The starting design was a 125-residue nanobody that sat across a strand and a helix of its target, a bacterial integron gene cassette protein. All structures and binding effects described here came from computed models of the complex, not from measurement.

Target sequence: MRNLYTKSLEADIRQACNAAGASEPERNRDGILETTLADGETTVVIVPDEALRLVFKQDGKVTGTAALTGHMASPVMIALLLENANI

Starting nanobody, numbered sequentially: QVQLVESGGGLVQAGGSLRLACIASGRTARVRIMAWFRQAPGKEREFVAAIVWSNGKTYYGESVKGRFTISRDNAKNTVYLQMNRLKPEDTAVYFCAAIVFNGDDDYDDGLYIFWGQGTQVTVSS

Predicted complex (target, then binder):
Amino acid sequence: MRNLYTKSLEADIRQACNAAGASEPERNRDGILETTLADGETTVVIVPDEALRLVFKQDGKVTGTAALTGHMASPVMIALLLENANI
Amino acid sequence: QVQLVESGGGLVQAGGSLRLACIASGRTARVRIMAWFRQAPGKEREFVAAIVWSNGKTYYGESVKGRFTISRDNAKNTVYLQMNRLKPEDTAVYFCAAIVFNGDDDYDDGLYIFWGQGTQVTVSS
Repeated sequence: MRNLYTKSLEADIRQACNAAGASEPERNRDGILETTLADGETTVVIVPDEALRLVFKQDGKVTGTAALTGHMASPVMIALLLENANI
Repeated sequence: QVQLVESGGGLVQAGGSLRLACIASGRTARVRIMAWFRQAPGKEREFVAAIVWSNGKTYYGESVKGRFTISRDNAKNTVYLQMNRLKPEDTAVYFCAAIVFNGDDDYDDGLYIFWGQGTQVTVSS
């Protein structure tokens, strides 16, 4: 079992996905959380690096990324980025 | 290449109000989000409020919700933070941020953040 998230970080990610109308995040085979945005077409891979990295994908292709340093990784900041990836 | 200049900070009694302004200049056409952050002495910078440029949707940190209002004046290329019912805990340097999210399918896409110099807000009891 690969647990790459602190309890508080994982809770923040789940709260943000819920607030953004994205799917409940699920771990992939590498233990990394993935969610599908409300459009049903965009998958976001949420990588717990030194920054929290959001990797946006459509049809298996990366369409954008965002790296959130510690003060930017709040549930509200994560949610607003999830809601506004396509603007 | 976005330049941000904050103004409106100062000293105010608890329960009072202040209005901060942030004037954006330079290459502003790709800004998607304007935001305010704050940093109290000895603490990390924390999110205060954000406004989405395209649709005007607003977001607030829990500690300021109901007391602070973020808004934009399109004619002045300016974002405001109206701060009401101020508390000593609101004492901080307040920073304006311009957030550019580039979602092309190029590998160098990402989040770009431009910061202002900050303006001091001090709330005395």

In CDR3, Asp109 and Leu111 made backbone hydrogen bonds to Thr65 of the target strand, while Phe101 rested against target Phe56 and Ala85. CDR2 met the helix, with Lys57 and Tyr59 engaging target Glu83. CDR1 reached the target's terminal Ile87, and framework residues Phe37, Arg45 and Phe47 together covered its His71, Met72, Val76 and Met77. This design was the initial reference, to be replaced whenever a candidate surpassed it.

With V52P/Y59N/N102S/D105W, the complex was predicted to be far less stable. No reliable pose emerged, so the new contacts were unknown. Binder Tyr59 had lain against target Leu80 and hydrogen-bonded to Glu83 and Asn84, a span probably beyond asparagine, although no single swap could be blamed.

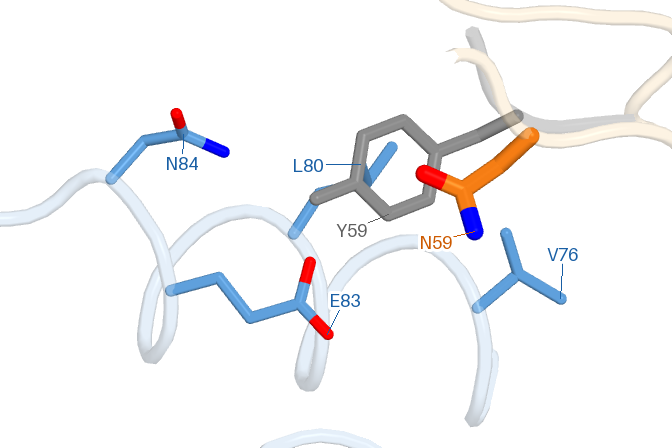
The Y59N swap beside target Val76, Leu80, Glu83 and Asn84, with the old side chain gray, the new one orange and target residues blue. Here and below, any dashes link polar atoms that lie close in one sampled model; the description keeps to bonds found in a majority of the models.

When S54M/K57G/F101I/D109A was introduced, predicted binding declined and the pose became uncertain. Glycine could not retain the salt bridge from binder Lys57 to target Glu83, and isoleucine lacked the ring that had met target Phe56. Either loss may have contributed.

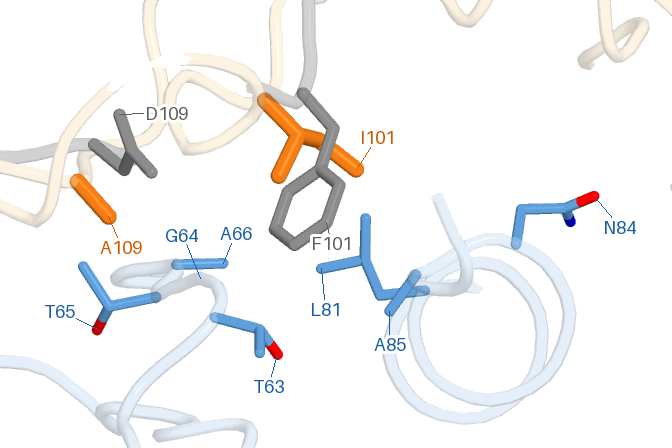
F101I and D109A near target Thr63 to Ala66 and Ala85.

Once D109F was introduced alone, the modelled interaction stayed about the same, and the swap was not kept. The backbone bond to target Thr65 survived, suggesting that it did not need aspartate. Phe109 added contact with target Gly64, and binder Trp115 with Met72, to no evident benefit.

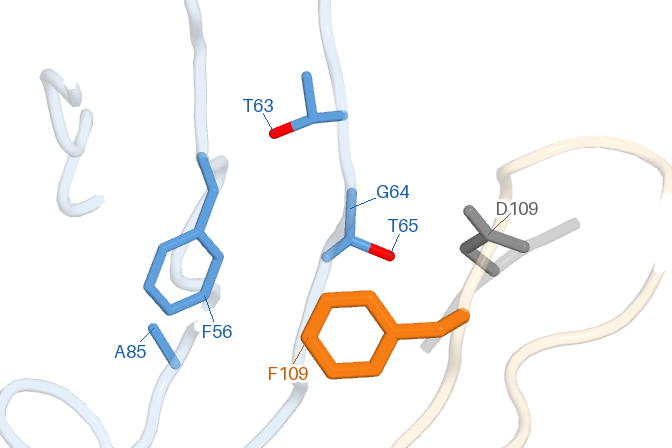
D109F with target Phe56, Thr63, Gly64, Thr65 and Ala85.

The R32M/I33T/N55L/D105R candidate was predicted to perform far worse than the reference and could not be placed reliably. Binder Arg32 had hydrogen-bonded to the backbone of target Ile87, and Ile33 had touched target Leu80. Removing that donor and making a hydrophobic contact more polar were both plausible costs.

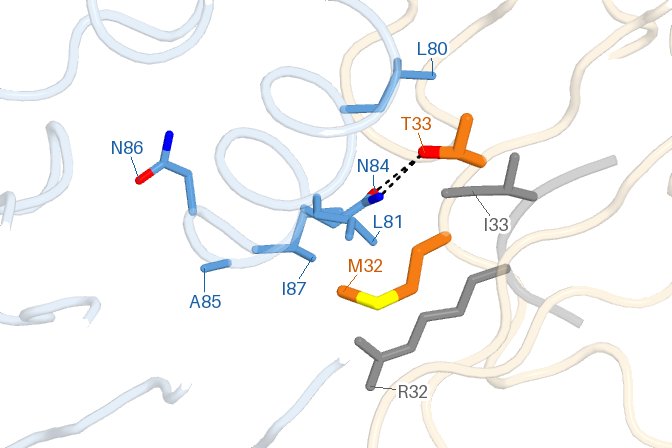
R32M and I33T near target Leu80, Leu81 and Ile87.

V52H was judged a probable loss in predicted binding. Binder Val52 had fitted against target Asn84, where a larger, polar ring may have been hard to accommodate, but there was no dependable pose to confirm this.

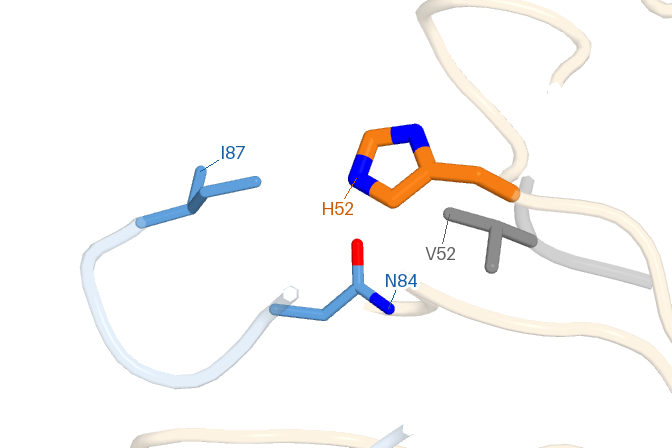
V52H beside target Asn84 and Ile87.

A binder carrying A50Y/F101K/G103L/D105N was expected to form a much less stable complex. Its placement was unresolved. Lysine put a charge where binder Phe101 had met the nonpolar target residues Phe56 and Ala85, and tyrosine added bulk near target Leu80, but these effects could not be separated.

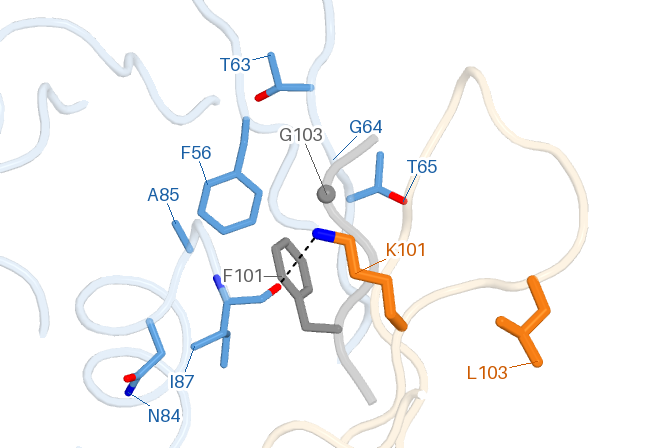
F101K and G103L near target Phe56, Gly64 and Ala85.

When Y59R was made in the reference, computed binding fell sharply, leaving no trustworthy pose. This isolated the importance of binder Tyr59. Arginine can also donate hydrogen bonds, so the site probably favored tyrosine's combination of a ring against target Leu80 and a hydroxyl near Glu83 and Asn84.

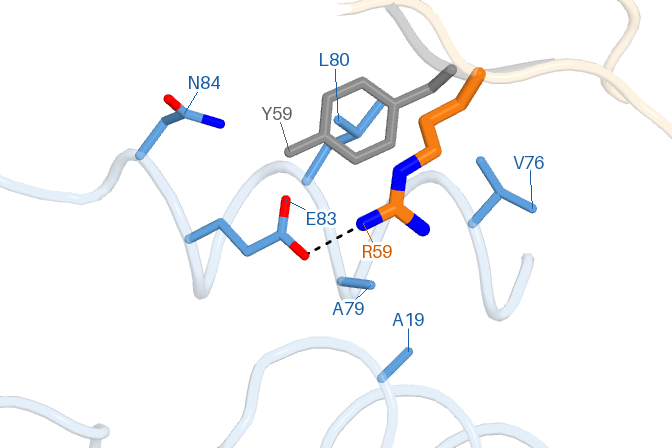
Y59R among target Val76, Leu80, Glu83 and Asn84.

Once S54R/I99L/F101W/D109H was introduced, the predicted interaction strengthened, and this candidate became the reference. Arg54 rested on target Ile87, which serine had only grazed, while Leu99 lightly brushed target Met77 and Leu81. Trp101 kept target Ala85 but exchanged Phe56 for Gly64. His109 preserved the backbone bond to target Thr65 and added contact with Thr63 and Gly64. Broader coverage by the swaps together may have explained the gain.

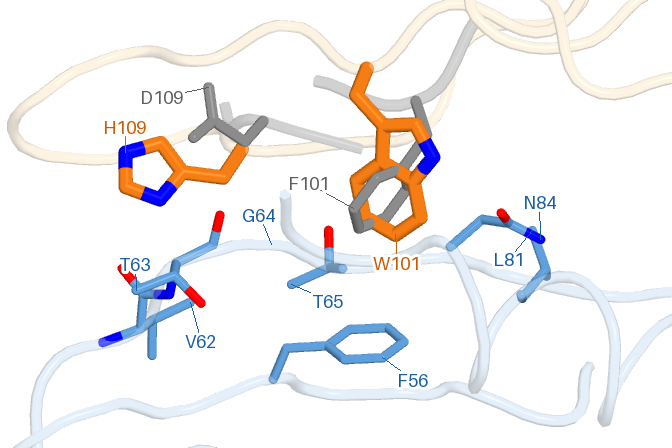
F101W and D109H with target Phe56 and Val62 to Thr65.

The I113P candidate outperformed the reference in the predictions and was carried forward. Isoleucine had contacted target Met72, whereas proline also reached Ala67 and Thr69. Its ring restricts the backbone and may have steadied CDR3 at the end of the strand. Elsewhere, binder Arg54 traded its contact with target Ile87 for a hydrogen bond to the Asn86 backbone.

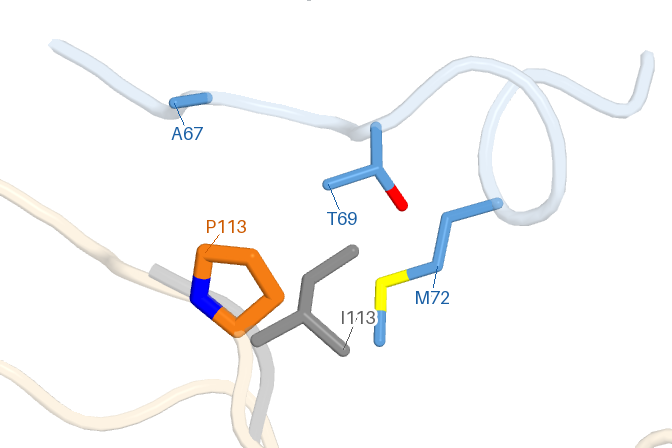
I113P with target Ala67, Thr69 and Met72, the old binder laid onto the new pose.

G110R was assessed as a probable drop in computed affinity. Like glycine, arginine scarcely reached target Thr65. Meanwhile binder Leu99 lost contact with target Leu68 and Leu81, and binder Leu111 with Ile87, suggesting an indirect cost to hydrophobic packing.

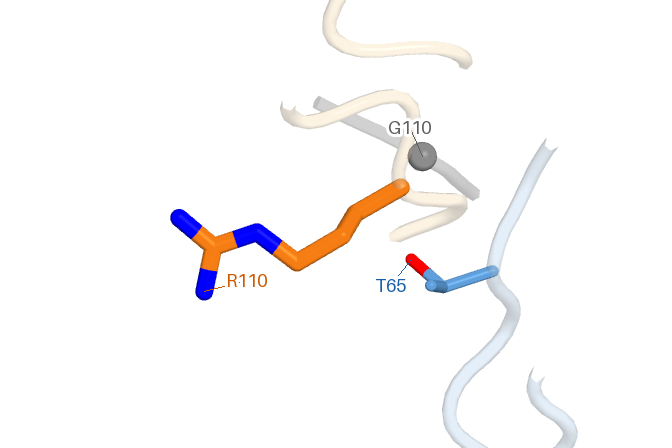
G110R beside target Thr65.

With I33V, the complex was predicted to be more stable, and the swap was retained. The shorter side chain kept target Leu80 but, in this model, released Ile87, while binder Leu99 gained contact with target Met77. A small repacking was possible, though the contacts did not clearly explain the improvement.

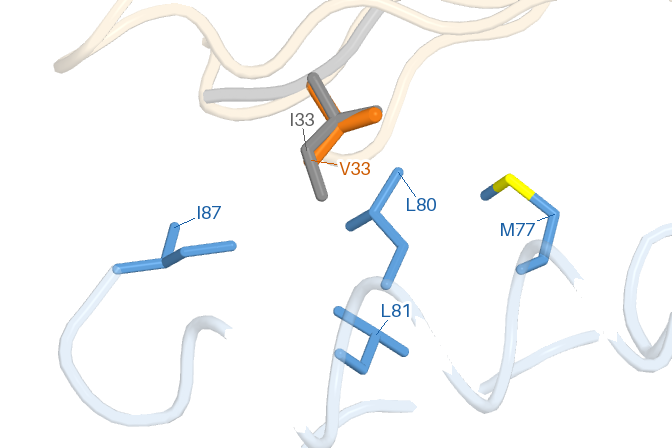
I33V with target Met77, Leu80, Leu81 and Ile87.

When V52F/Y59Q/G110D/L111Q was introduced, modelled binding declined steeply. Asp110 and Gln111 added hydrogen bonds to target Thr65, and Phe52 reached target Ile87. However, Gln59 lost tyrosine's bonds to target Glu83 and Asn84, and Gln111 lost leucine's contact with Ile87. The new polar contacts apparently did not compensate.

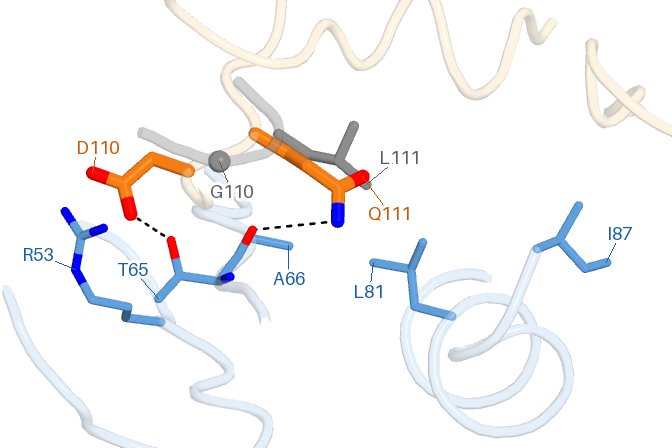
L111Q and G110D near target Thr65, Ala66, Leu81 and Ile87.

Once D108R/H109F/G110R was introduced, the computed interaction strengthened, giving a new reference. Asp108 had made no steady contact, but Arg108 paired its backbone with target Thr63. Phe109 kept the bond to target Thr65 and nestled against Phe56, Gly64 and Ile87, while binder Tyr107 gained contact with target Val62 and Thr65. Since Phe109 had earlier been neutral and Arg110 unfavorable, the gain probably depended on Arg108 or on the changed context of the loop.

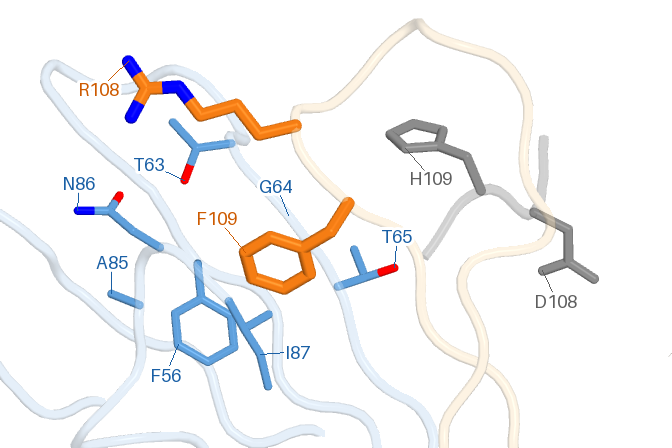
H109F and D108R with target Phe56, Thr63 to Thr65 and Ile87, the old binder laid onto the new pose.

The K57R/Y107F/F109N candidate fared far worse than the reference in the predictions. Arg57 maintained the salt bridge to target Glu83, so the damage probably lay in CDR3. Phe107 lost tyrosine's hold on target Val62, Thr63 and Thr65. Asn109 hydrogen-bonded to the strand but gave up the aromatic packing, and binder Arg108 came away from Thr63.

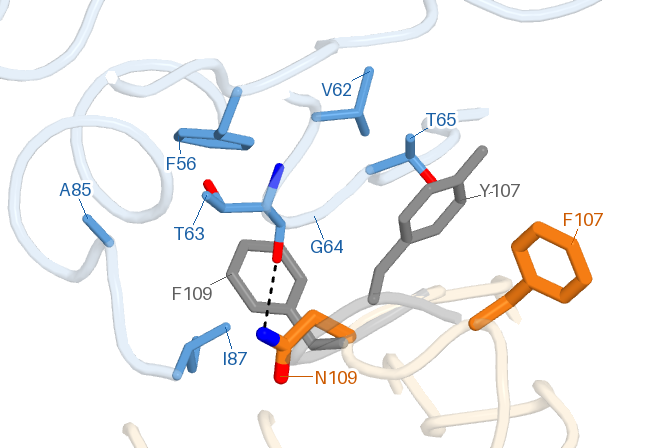
F109N and Y107F with target Phe56, Val62 to Thr65 and Ile87.

L111F was predicted to give a much poorer binder. Leu111 had paired its backbone with target Thr65 and Ala67 while touching Ala66 and Ile87. Phenylalanine kept Ala66 and reached target Leu81 but lost both the pairing and Ile87, as though its bulk had pushed the backbone off the strand.

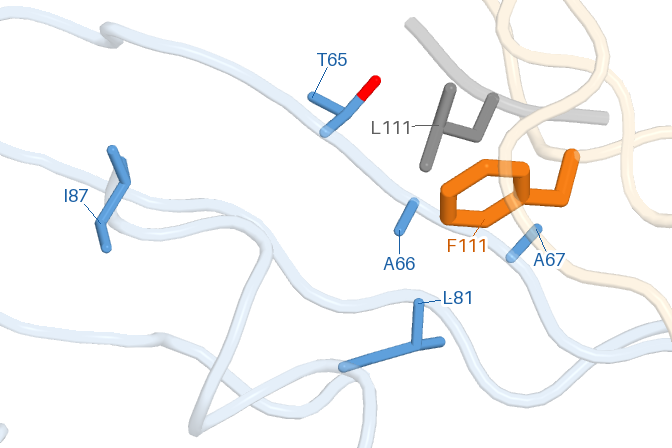
L111F with target Thr65 to Ala67, Leu81 and Ile87.

With L111S, the complex was expected to be less stable. Serine preserved the backbone bonds to target Thr65 and Ala67 but no longer touched Ala66 or Ile87. The penalty was milder than for phenylalanine, suggesting that both backbone pairing and side-chain packing contributed here.

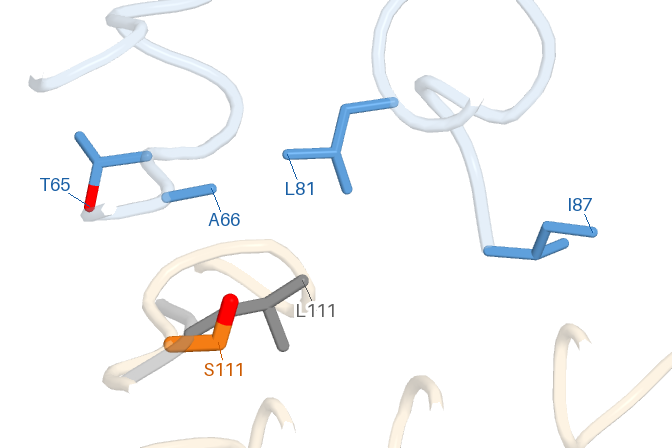
L111S with target Thr65, Ala66, Leu81 and Ile87.

When N102T/R108P/P113F was introduced, predicted binding deteriorated greatly and the pose shifted. Pro108, lacking an amide hydrogen, lost the backbone bond to target Thr63. Phe113 met target Leu68 and Met77 instead of Ala67, Thr69 and Met72, while binder position 102 still made no steady contact. Disruption at both ends of the paired segment was a likely explanation.

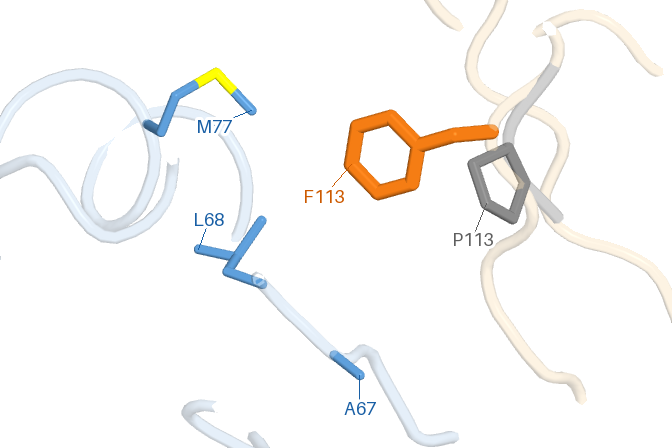
P113F with target Ala67, Leu68 and Met77, the old binder laid onto the new pose.

The best design overall carried I33V/S54R/I99L/F101W/D108R/D109F/G110R/I113P. It was predicted to bind far better than the starting nanobody, with a confidently modelled interface.

Final sequence: QVQLVESGGGLVQAGGSLRLACIASGRTARVRVMAWFRQAPGKEREFVAAIVWRNGKTYYGESVKGRFTISRDNAKNTVYLQMNRLKPEDTAVYFCAALVWNGDDDYRFRLYPFWGQGTQVTVSS

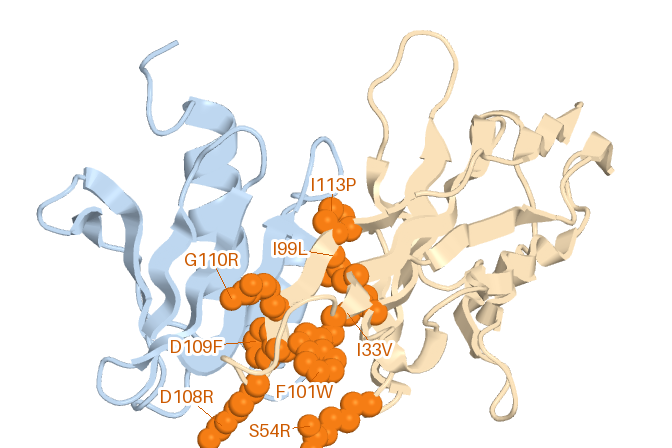
The final complex, with the target pale blue, the binder pale orange and side chains that differ from the start as orange spheres.

The predictions favored a binder that held the strand and the helix together. Along the strand, binder positions 108, 109 and 111 paired their backbones with target Thr63, Thr65 and Ala67. The best arrangement had tyrosine at 107, arginine at 108 and an aromatic ring at 109, although their benefit was seen only in combination. Single swaps supported a medium-sized aliphatic leucine at 111 and a compact proline at 113.

On the helical side, the models favored binder Tyr59 against target Leu80, Glu83 and Asn84, with small hydrophobic valines at binder positions 33 and 52. The best design also kept a positive charge at 57 opposite target Glu83, and covered target Met72, Val76 and Met77 with its own Phe37, Phe47, Leu99 and Trp115. The predictions argued against replacing Tyr59, putting histidine at 52, or making 111 either bulky or small and polar. Added hydrogen bonds did not rescue candidates that had surrendered established packing or backbone pairing.